# Mutations at the interface of a minibinder

The target is the Activator of Hsp90 ATPase homologue 1/2-like C-terminal domain-containing protein from Acinetobacter.

Target sequence: MMEHLRFSVCIDASPEKIWKILWSADTYTEWTKFFTEGSKIQSDWTVGGRTLFIDSHGDGLIATILVYLPNCSVIFQYQGLLQDGVEDLTSPEVQQWQGLLEQYSLEEVDGKTILSVELETTEDYKYMMEQAFEQGLQRVRELAEQ

Starting binder sequence: SQVLLDFLEDVARLLEEHGIRSYDEAHAFVKSNPAYMREFGIDFLRKFKEAFPERYEPDFFGEEPDEITPTSPAYRYMVRMFKRSAIFILVQQQ

This is the structural model for those sequences.
């Protein structure tokens, strides 16, 4: 079954600074290192476009963007897997989570910014995803408050 | 679940026994040791099948776990779980 995960962290920084830390190449790799080493995001940053969440060996996830509001919100929709140079958009495994969302939002409250992340995952990934996001979002906070 | 905790413990033991200290080394180990990873994967898939029978789809995993080969979708799934588990463990050791 799908598990719904929700994380938030309150950060003493502007949404613009946090957004840059989330999605710029160097800082993206730094906060996502808890998910995989050498993580990269390759995206055309276009609604309906193509986004790849890949590791240092080119393996990862294929997604599209449903909502793109810079400095405010982005919603990714999962499409499939990329492994050993092969795209998988149709297997039974992919069909279990294809179409599910990963959502980021920034909201200013009392001079600080609340970063919220919501996603669904399968039970076999839940524990590792919880730990990785918990550590990753703390790293985003650390980078933003420098 | 207990099957994921057992898997994490098995991965941690594998990393220690083979001196694997980075994601790149874990990746290389998988590529260099398909027979070892196959046996490792069979054990995981048996436990997975017992814990999540409704998710053990024969068209994807094969009728039985010991039918996997390095090109099987089930083997590739196990490799993804192994590599994610390896990162998780290595990060906790820092």
């Amino acid at each position: 079954m799908m598990e719904h995960l929700r994380f938030s962290v309150c950060i003493d920084a502007s949404p613009e600074k946090i957004w840059k830390i989330l999605w710029s190449a160097d800082t993206y790799t730094e906060w996502t290192k808890f998910f995989t080493e050498g993580s990269k995001i390759q995206s055309d940053w276009t609604v309906g476009g193509r986004t790849l969440f890949i590791d240092s060996h080119g393996d990862g996830l294929i997604a599209t963007i449903l909502v793109y509001l810079p400095n405010c919100s982005v919603i990714f929709q999962y499409q499939g897997l990329l492994q050993d140079g092969v795209e998988d958009l149709t297997s039974p495994e992919v069909q279990q989570w294809q179409g599910l969302l990963e959502q980021y939002s920034l909201e200013e409250v009392d001079g600080k910014t609340i970063l919220s992340v919501e996603l669904e995952t399968t039970e076999d990934y839940k524990y590792m995803m919880e730990q990785a996001f918990e550590q990753g979002l703390q790293r985003v906070r650390e980078l933003a408050e420098q | 679940s207990q099957v994921l905790l057992d898997f994490l413990e098995d991965v941690a033991r594998l990393l220690e026994e083979h001196g694997i200290r980075s994601y790149d080394e874990a990746h290389a180990f998988v590529k260099s040791n398909p027979a070892y990873m196959r046996e490792f994967g069979i054990d995981f898939l048996r436990k997975f099948k017992e814990a999540f029978p409704e998710r053990y789809e024969p068209d994807f995993f094969g009728e039985e776990p010991d039918e996997i080969t390095p090109t099987s979708p089930a083997y590739r799934y196990m490799v993804r779980m192994f590599k994610r588990s390896a990162i998780f463990i290595l990060v906790q050791q820092q």

Every structure and binding outcome here is a computed prediction, not a measurement.

## Helices 5 and 1, facing target Gln83 and Tyr127

How does R76F affect the predicted favorability of binding, given that Arg76 in the binder's helix 5 rests against target Gln83 and hydrogen-bonds to it through the backbone?

It goes down, and the starting sequence remains the working design. The mutant cannot be placed reliably on the target, so its contacts are unknown. A rigid, nonpolar ring may suit this polar patch less well than a flexible, charged arginine.

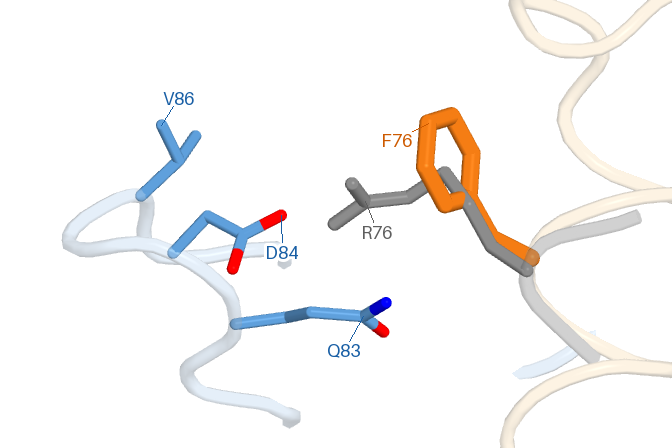
R76F beside target Gln83, Asp84 and Val86, with the old side chain in gray, the new one in orange and the target's residues in blue. The close-ups each come from a single predicted structure, whose polar contacts are dashed; the text goes by what most predictions agree on, which may be fewer bonds.

Is L8Y with R76T an upgrade, when it replaces both binder Leu8, which touches target Tyr127 from helix 1, and the arginine beside target Gln83?

No, it is a predicted downgrade, and neither mutation is kept. Again no dependable bound arrangement emerges. Tyrosine could crowd helix 1, and threonine is short and a poor helix former, but their effects cannot be separated.

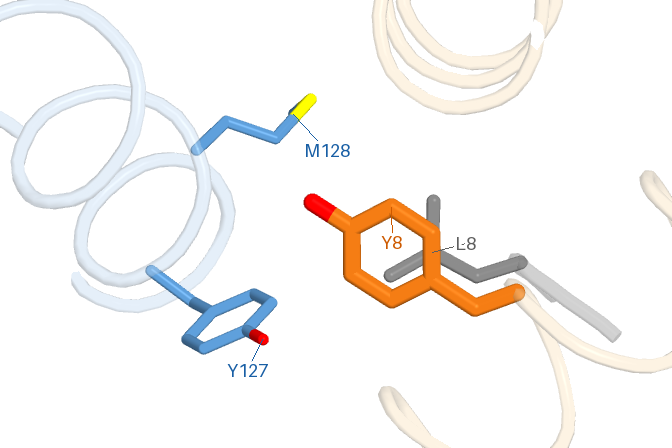
L8Y beside target Tyr127 and Met128.

In what direction, if any, does binding move when L8Q alone replaces the leucine touching target Tyr127?

Predicted binding stays put, and the working design keeps Leu8. Glutamine finds no lasting partner on the target, which suggests that the leucine's hydrophobic contact contributes little in this design.

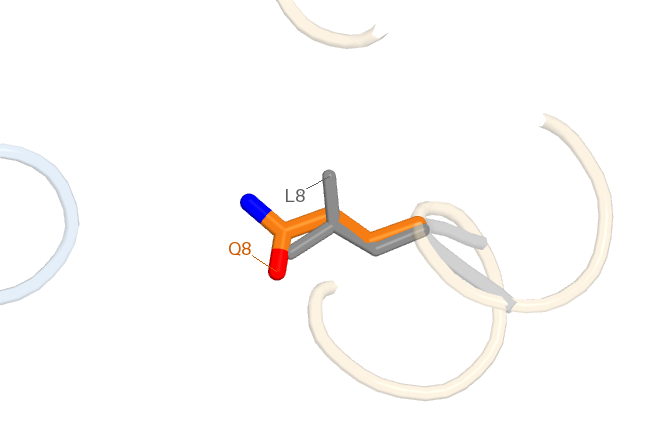
L8Q, with the old binder laid onto the new pose and no target residue near enough to draw.

## Helix 4, facing target Pro92 to Gln96

Does P58A sacrifice binding strength by replacing binder Pro58, a helix 4 residue with no consistent target contact?

No, predicted strength improves greatly, and this mutant becomes the working design. Ala58 only grazes target Pro92, but its neighbors shift: binder Arg55 meets target Gln96, and binder Asp59 lies against target Glu93 and hydrogen-bonds to Gln96. Binder Leu4 and Met81 lose touch with target Asp124, as does binder Phe60 with target Glu93. Proline lacks the amide hydrogen used in helical hydrogen bonds, so alanine probably helps by letting helix 4 take a better shape.

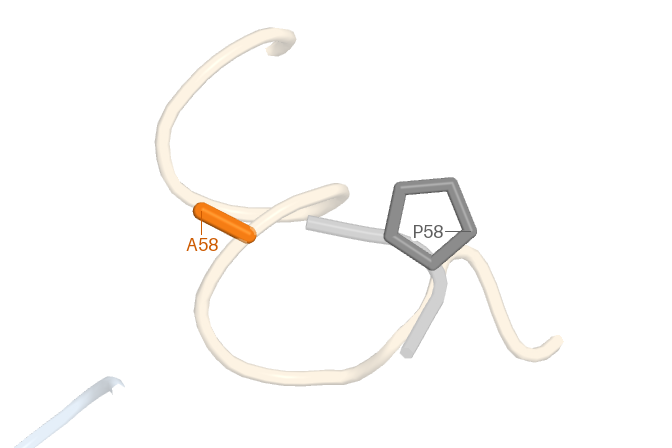
P58A, with the old binder laid onto the new pose and no target residue near enough to draw.

What does D59A do to the favorability of binding, as it removes the binder aspartate that touches target Glu93 and hydrogen-bonds to Gln96?

The computed favorability is essentially unaffected, and binder Asp59 stays. Alanine still touches target Glu93 but loses the hydrogen bond. Binder Tyr77 gains contact with target Glu93, and binder Leu4 and Met81 with target Asp124. Either the bond is worth little or these contacts make up for it.

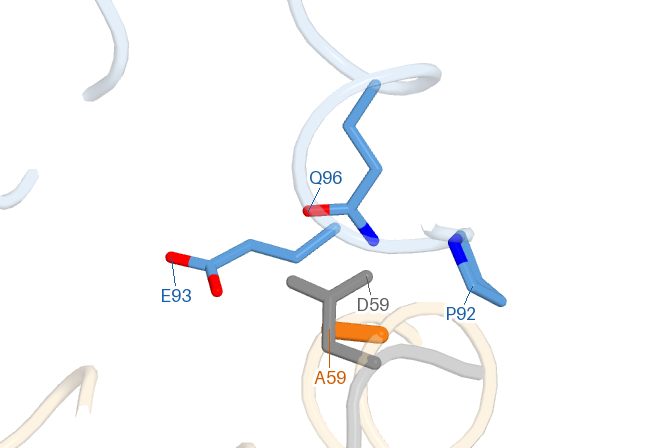
D59A beside target Pro92, Glu93 and Gln96.

## The patch around target Met128 and the target's loops

Is F88M an upgrade at the place where binder Phe88, in helix 5, lies against target Tyr127, Met128 and Gln131?

No, it is predicted to be a sideways move, so Phe88 is retained. Methionine covers the same residues, while binder Tyr23 adds a hydrogen bond to target Thr36 and binder Met81 reaches target Met128. A sizeable hydrophobic side chain seems to serve here with or without a ring.

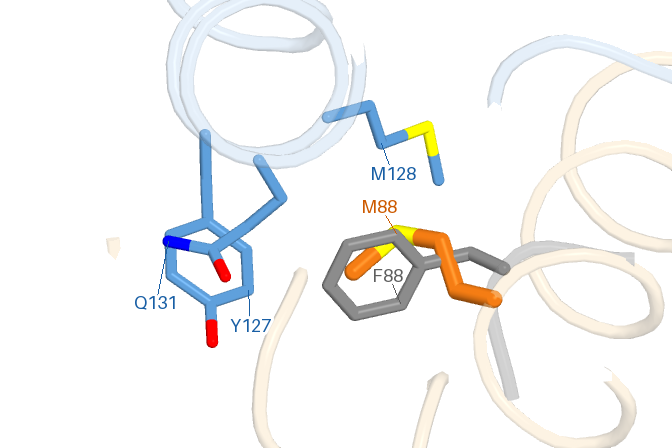
F88M beside target Tyr127, Met128 and Gln131.

In the working design, binder Leu4 touches target Tyr127 and Met128, while binder Arg84 leans on target Phe35 and Met128 and hydrogen-bonds to the Phe35 backbone. Which way, if any, do L4Y and R84P together move binding?

Sharply downward in the prediction, and both are set aside. The modelled complex is too uncertain for its contacts to be read. A proline within helix 5 is a plausible cause, though this pair alone cannot assign the blame.

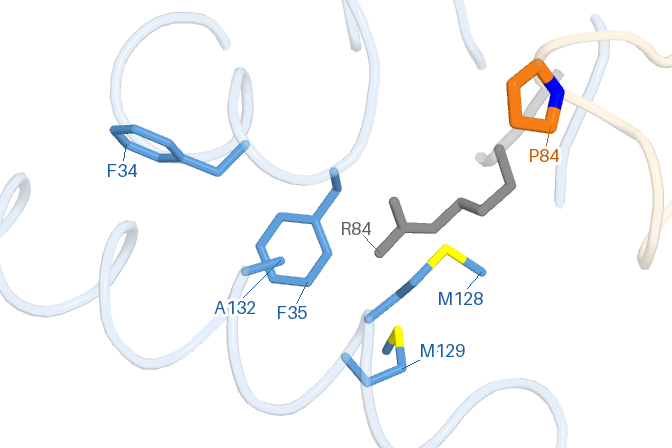
R84P, with the mutant laid onto the earlier design's pose, near target Phe34, Phe35, Met128 and Met129.

Does H27Y cost binding strength where binder His27, in helix 2, rests against target His57?

No, modelled strength is preserved, though with no clear gain His27 stays. Tyrosine keeps the contact and adds a hydrogen bond to target Asp84. That bond may do little more than replace the ones both groups would make with water.

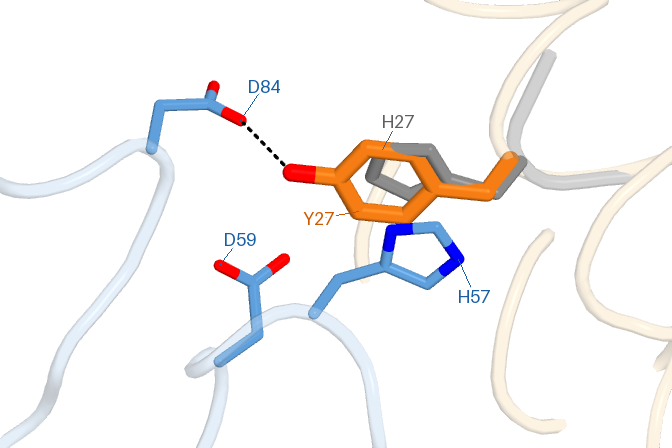
H27Y beside target His57, Asp59 and Asp84.

How does R84P alone affect the favorability of binding, when it removes the binder arginine that bonds to the backbone of target Phe35 and touches Met128?

The predicted favorability falls steeply, and the mutation is dropped. Proline only brushes target Tyr125 and Met128. Binder Tyr23 gains contact with target Thr36, but binder Leu8, Phe52 and Arg55 part from target Tyr127, Glu123 and Gln96, respectively. Such scattered losses suggest that proline distorts helix 5 and changes how the whole binder sits. It does not need L4Y to do this much harm.

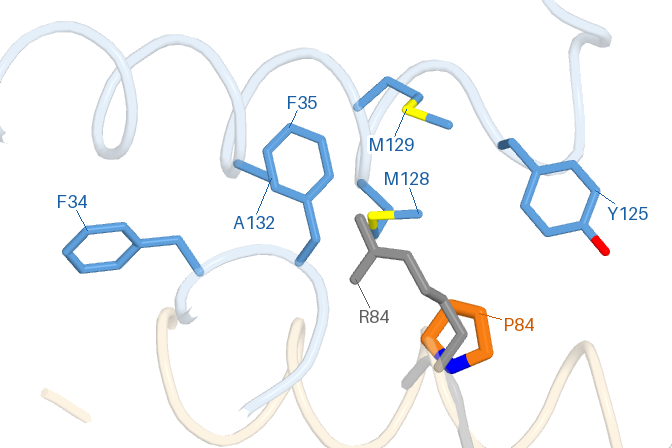
R84P among target Phe34, Phe35, Tyr125 and Met128.

Is F52Y with V79M an upgrade, given that binder Phe52 contacts target Glu123 from a loop and binder Val79, in helix 5, just reaches target Gln83?

No, the pair is a computed downgrade and is not carried forward. Tyr52 and Met79 make only glancing contact with those same partners. Among other shifts, binder Tyr23 loses its packing and hydrogen bond with target Asp55, which forms a salt bridge with binder Lys83 instead. Looser contact at target Glu123 and Asp55 may explain the decline, but neither mutation is tested alone.

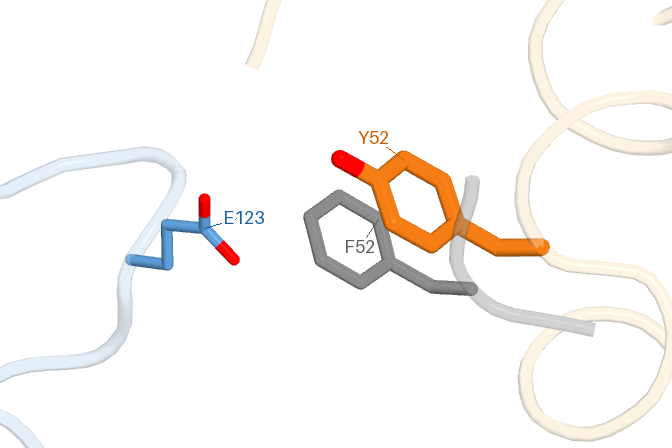
F52Y beside target Glu123.

## The binder's N-terminus and the loop after helix 4

Binder Leu4 sits against target Tyr127 and Met128, and binder Phe61, in a loop, against target Pro92. In what direction, if any, do L4F and F61P move binding?

Upward, by the prediction, and both enter the working design. Phe4 lies against target Glu123 and Asp124, while Pro61 keeps the Pro92 contact. Binder Phe60 and Tyr77 now touch target Glu93, and binder Met81 touches target Asp124. Losses include the hydrogen bonds from binder Tyr23 to target Glu37 and from binder Asp59 to target Gln96. The larger ring may fit better, or proline may steady the loop, but the credit belongs to the pair.

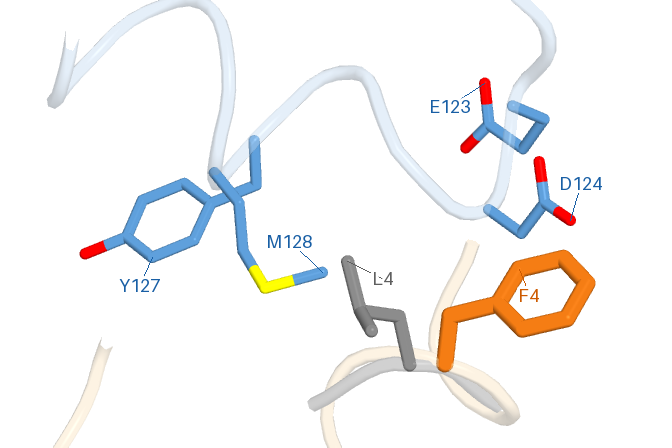
L4F beside target Glu123, Asp124, Tyr127 and Met128.

Does S1A give up binding strength by changing binder Ser1, which lightly touches target Glu123?

No, predicted strength holds about level, and Ser1 remains. Alanine has no persistent target contact, while binder Arg55 picks up target Thr122. The end of the chain is probably too mobile for its hydroxyl to matter much.

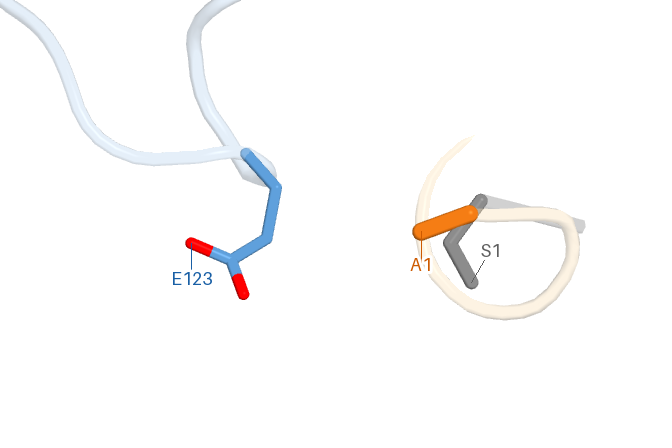
S1A near target Glu123.

## Helix 5 along target Lys33 to Glu37

Binder Asp59 now touches target Glu93, and binder Arg84 bonds to the backbone of target Phe35 while resting on Tyr125 and Met128. How do D59K and R84Y together affect the favorability of binding?

It is predicted to go down, so neither is adopted. Lys59 hydrogen-bonds to target Gln96, and Tyr84 keeps the packing without the backbone bond. Binder Arg55 switches its salt bridge from target Asp124 to Glu123, and binder Lys31 gains one with target Asp84. Binder Phe4 and Leu5 lose contact with target Glu123 and Tyr127, respectively. The charge reversal, the bulky ring or both may shift the binder into a poorer fit.

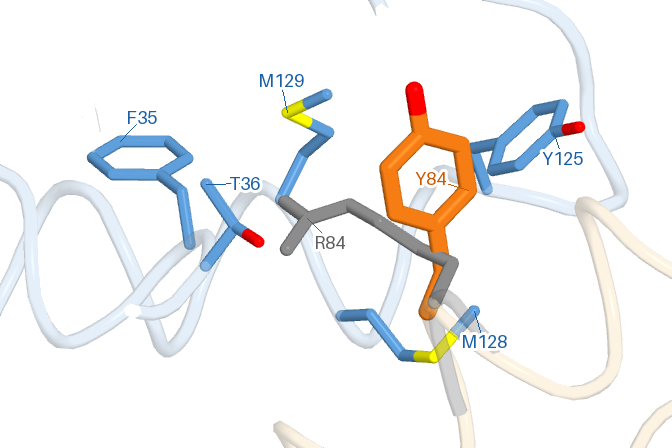
R84Y beside target Phe35, Thr36, Tyr125 and Met128.

Is R84A an upgrade, when it trims that same arginine between target Phe35, Tyr125 and Met128 to a methyl group?

No, it is a sideways move for predicted binding, and Arg84 stays. Alanine loses the hydrogen bond and scarcely reaches target Tyr125 and Met128. The arginine's contacts therefore appear dispensable, which supports the idea that proline does its damage here through the helix backbone.

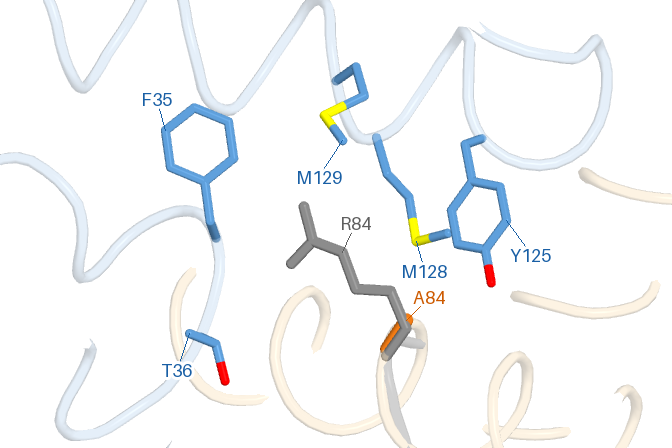
R84A beside target Phe35, Thr36, Tyr125 and Met128.

Which way, if any, does I87N move binding, given that binder Ile87 rests on target Thr36?

Predicted binding moves upward, and Asn87 joins the working design. It hydrogen-bonds to the backbone of target Lys33, Phe35 and Glu37 and nestles against Thr36 and Glu37. Binder Lys31 and Lys83 gain salt bridges with target Asp84 and Asp55, respectively, and binder Tyr23 trades target His57 for Thr36. The amide probably satisfies exposed backbone groups that isoleucine can only cover.

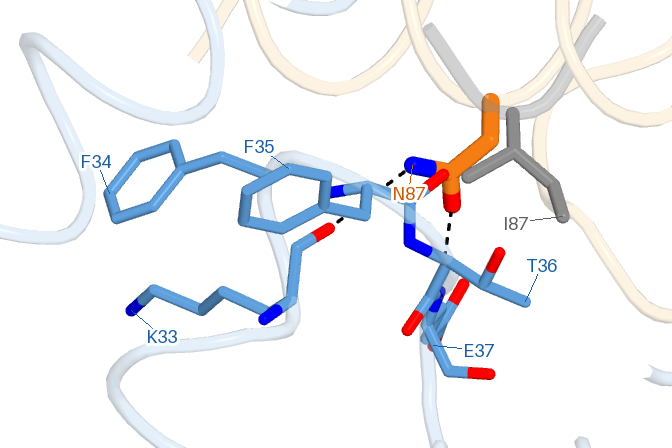
I87N along target Lys33, Phe34, Phe35, Thr36 and Glu37.

Does N87Y sacrifice binding strength by replacing the asparagine bonded to the backbone of target Lys33, Phe35 and Glu37?

No, computed strength is about the same, and the working design keeps Asn87. Tyrosine retains only the bond to target Lys33 but lies across Lys33, Phe35, Thr36 and Glu37. Binder Tyr23 returns from target Thr36 to His57, and binder Lys83 loses its bridge to target Asp55. Broader packing seems to compensate for the lost polar contacts.

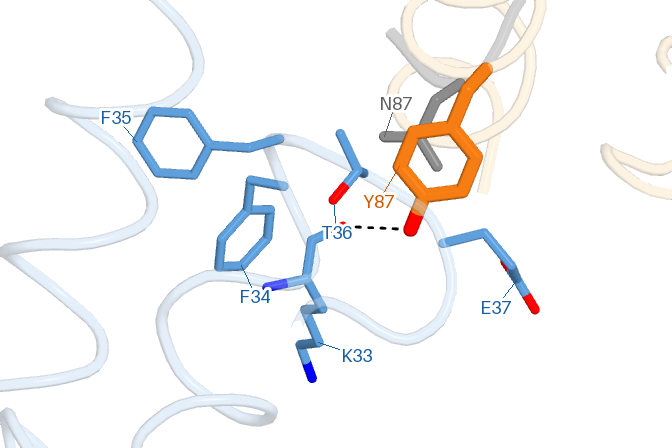
N87Y along target Lys33, Phe34, Phe35, Thr36 and Glu37.

## The whole interface

The best design carries L4F, P58A, F61P and I87N, and is predicted to bind far better than the start, with a confidently modelled interface.

Its sequence: SQVFLDFLEDVARLLEEHGIRSYDEAHAFVKSNPAYMREFGIDFLRKFKEAFPERYEADFPGEEPDEITPTSPAYRYMVRMFKRSANFILVQQQ

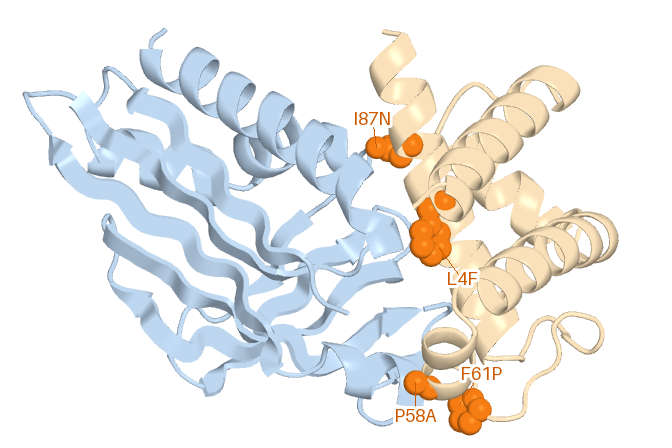
The final complex, with the target in pale blue, the binder in pale orange and the side chains that differ from the start as orange spheres.

What does this target want from a binder?

The predictions favor an unbroken helix 5 carrying much of the interface. At one end, binder Arg76 and Arg80 meet target Gln83 and form salt bridges with Asp84 and Glu93. Further along, position 87 does best with a side chain that can hydrogen-bond to the target backbone near Lys33, either asparagine or tyrosine. Position 88 accepts phenylalanine or methionine against target Tyr127 and Met128.

Around that helix, the predictions favor helix-forming alanine at binder position 58, and Phe4 together with Pro61, facing target Glu123 and Pro92. Binder positions 1, 8, 27, 59 and 84 each tolerate a substitution without benefit. The changes to avoid are proline at helical positions 58 and 84, phenylalanine at 76, and the pairs L8Y with R76T, F52Y with V79M, and D59K with R84Y.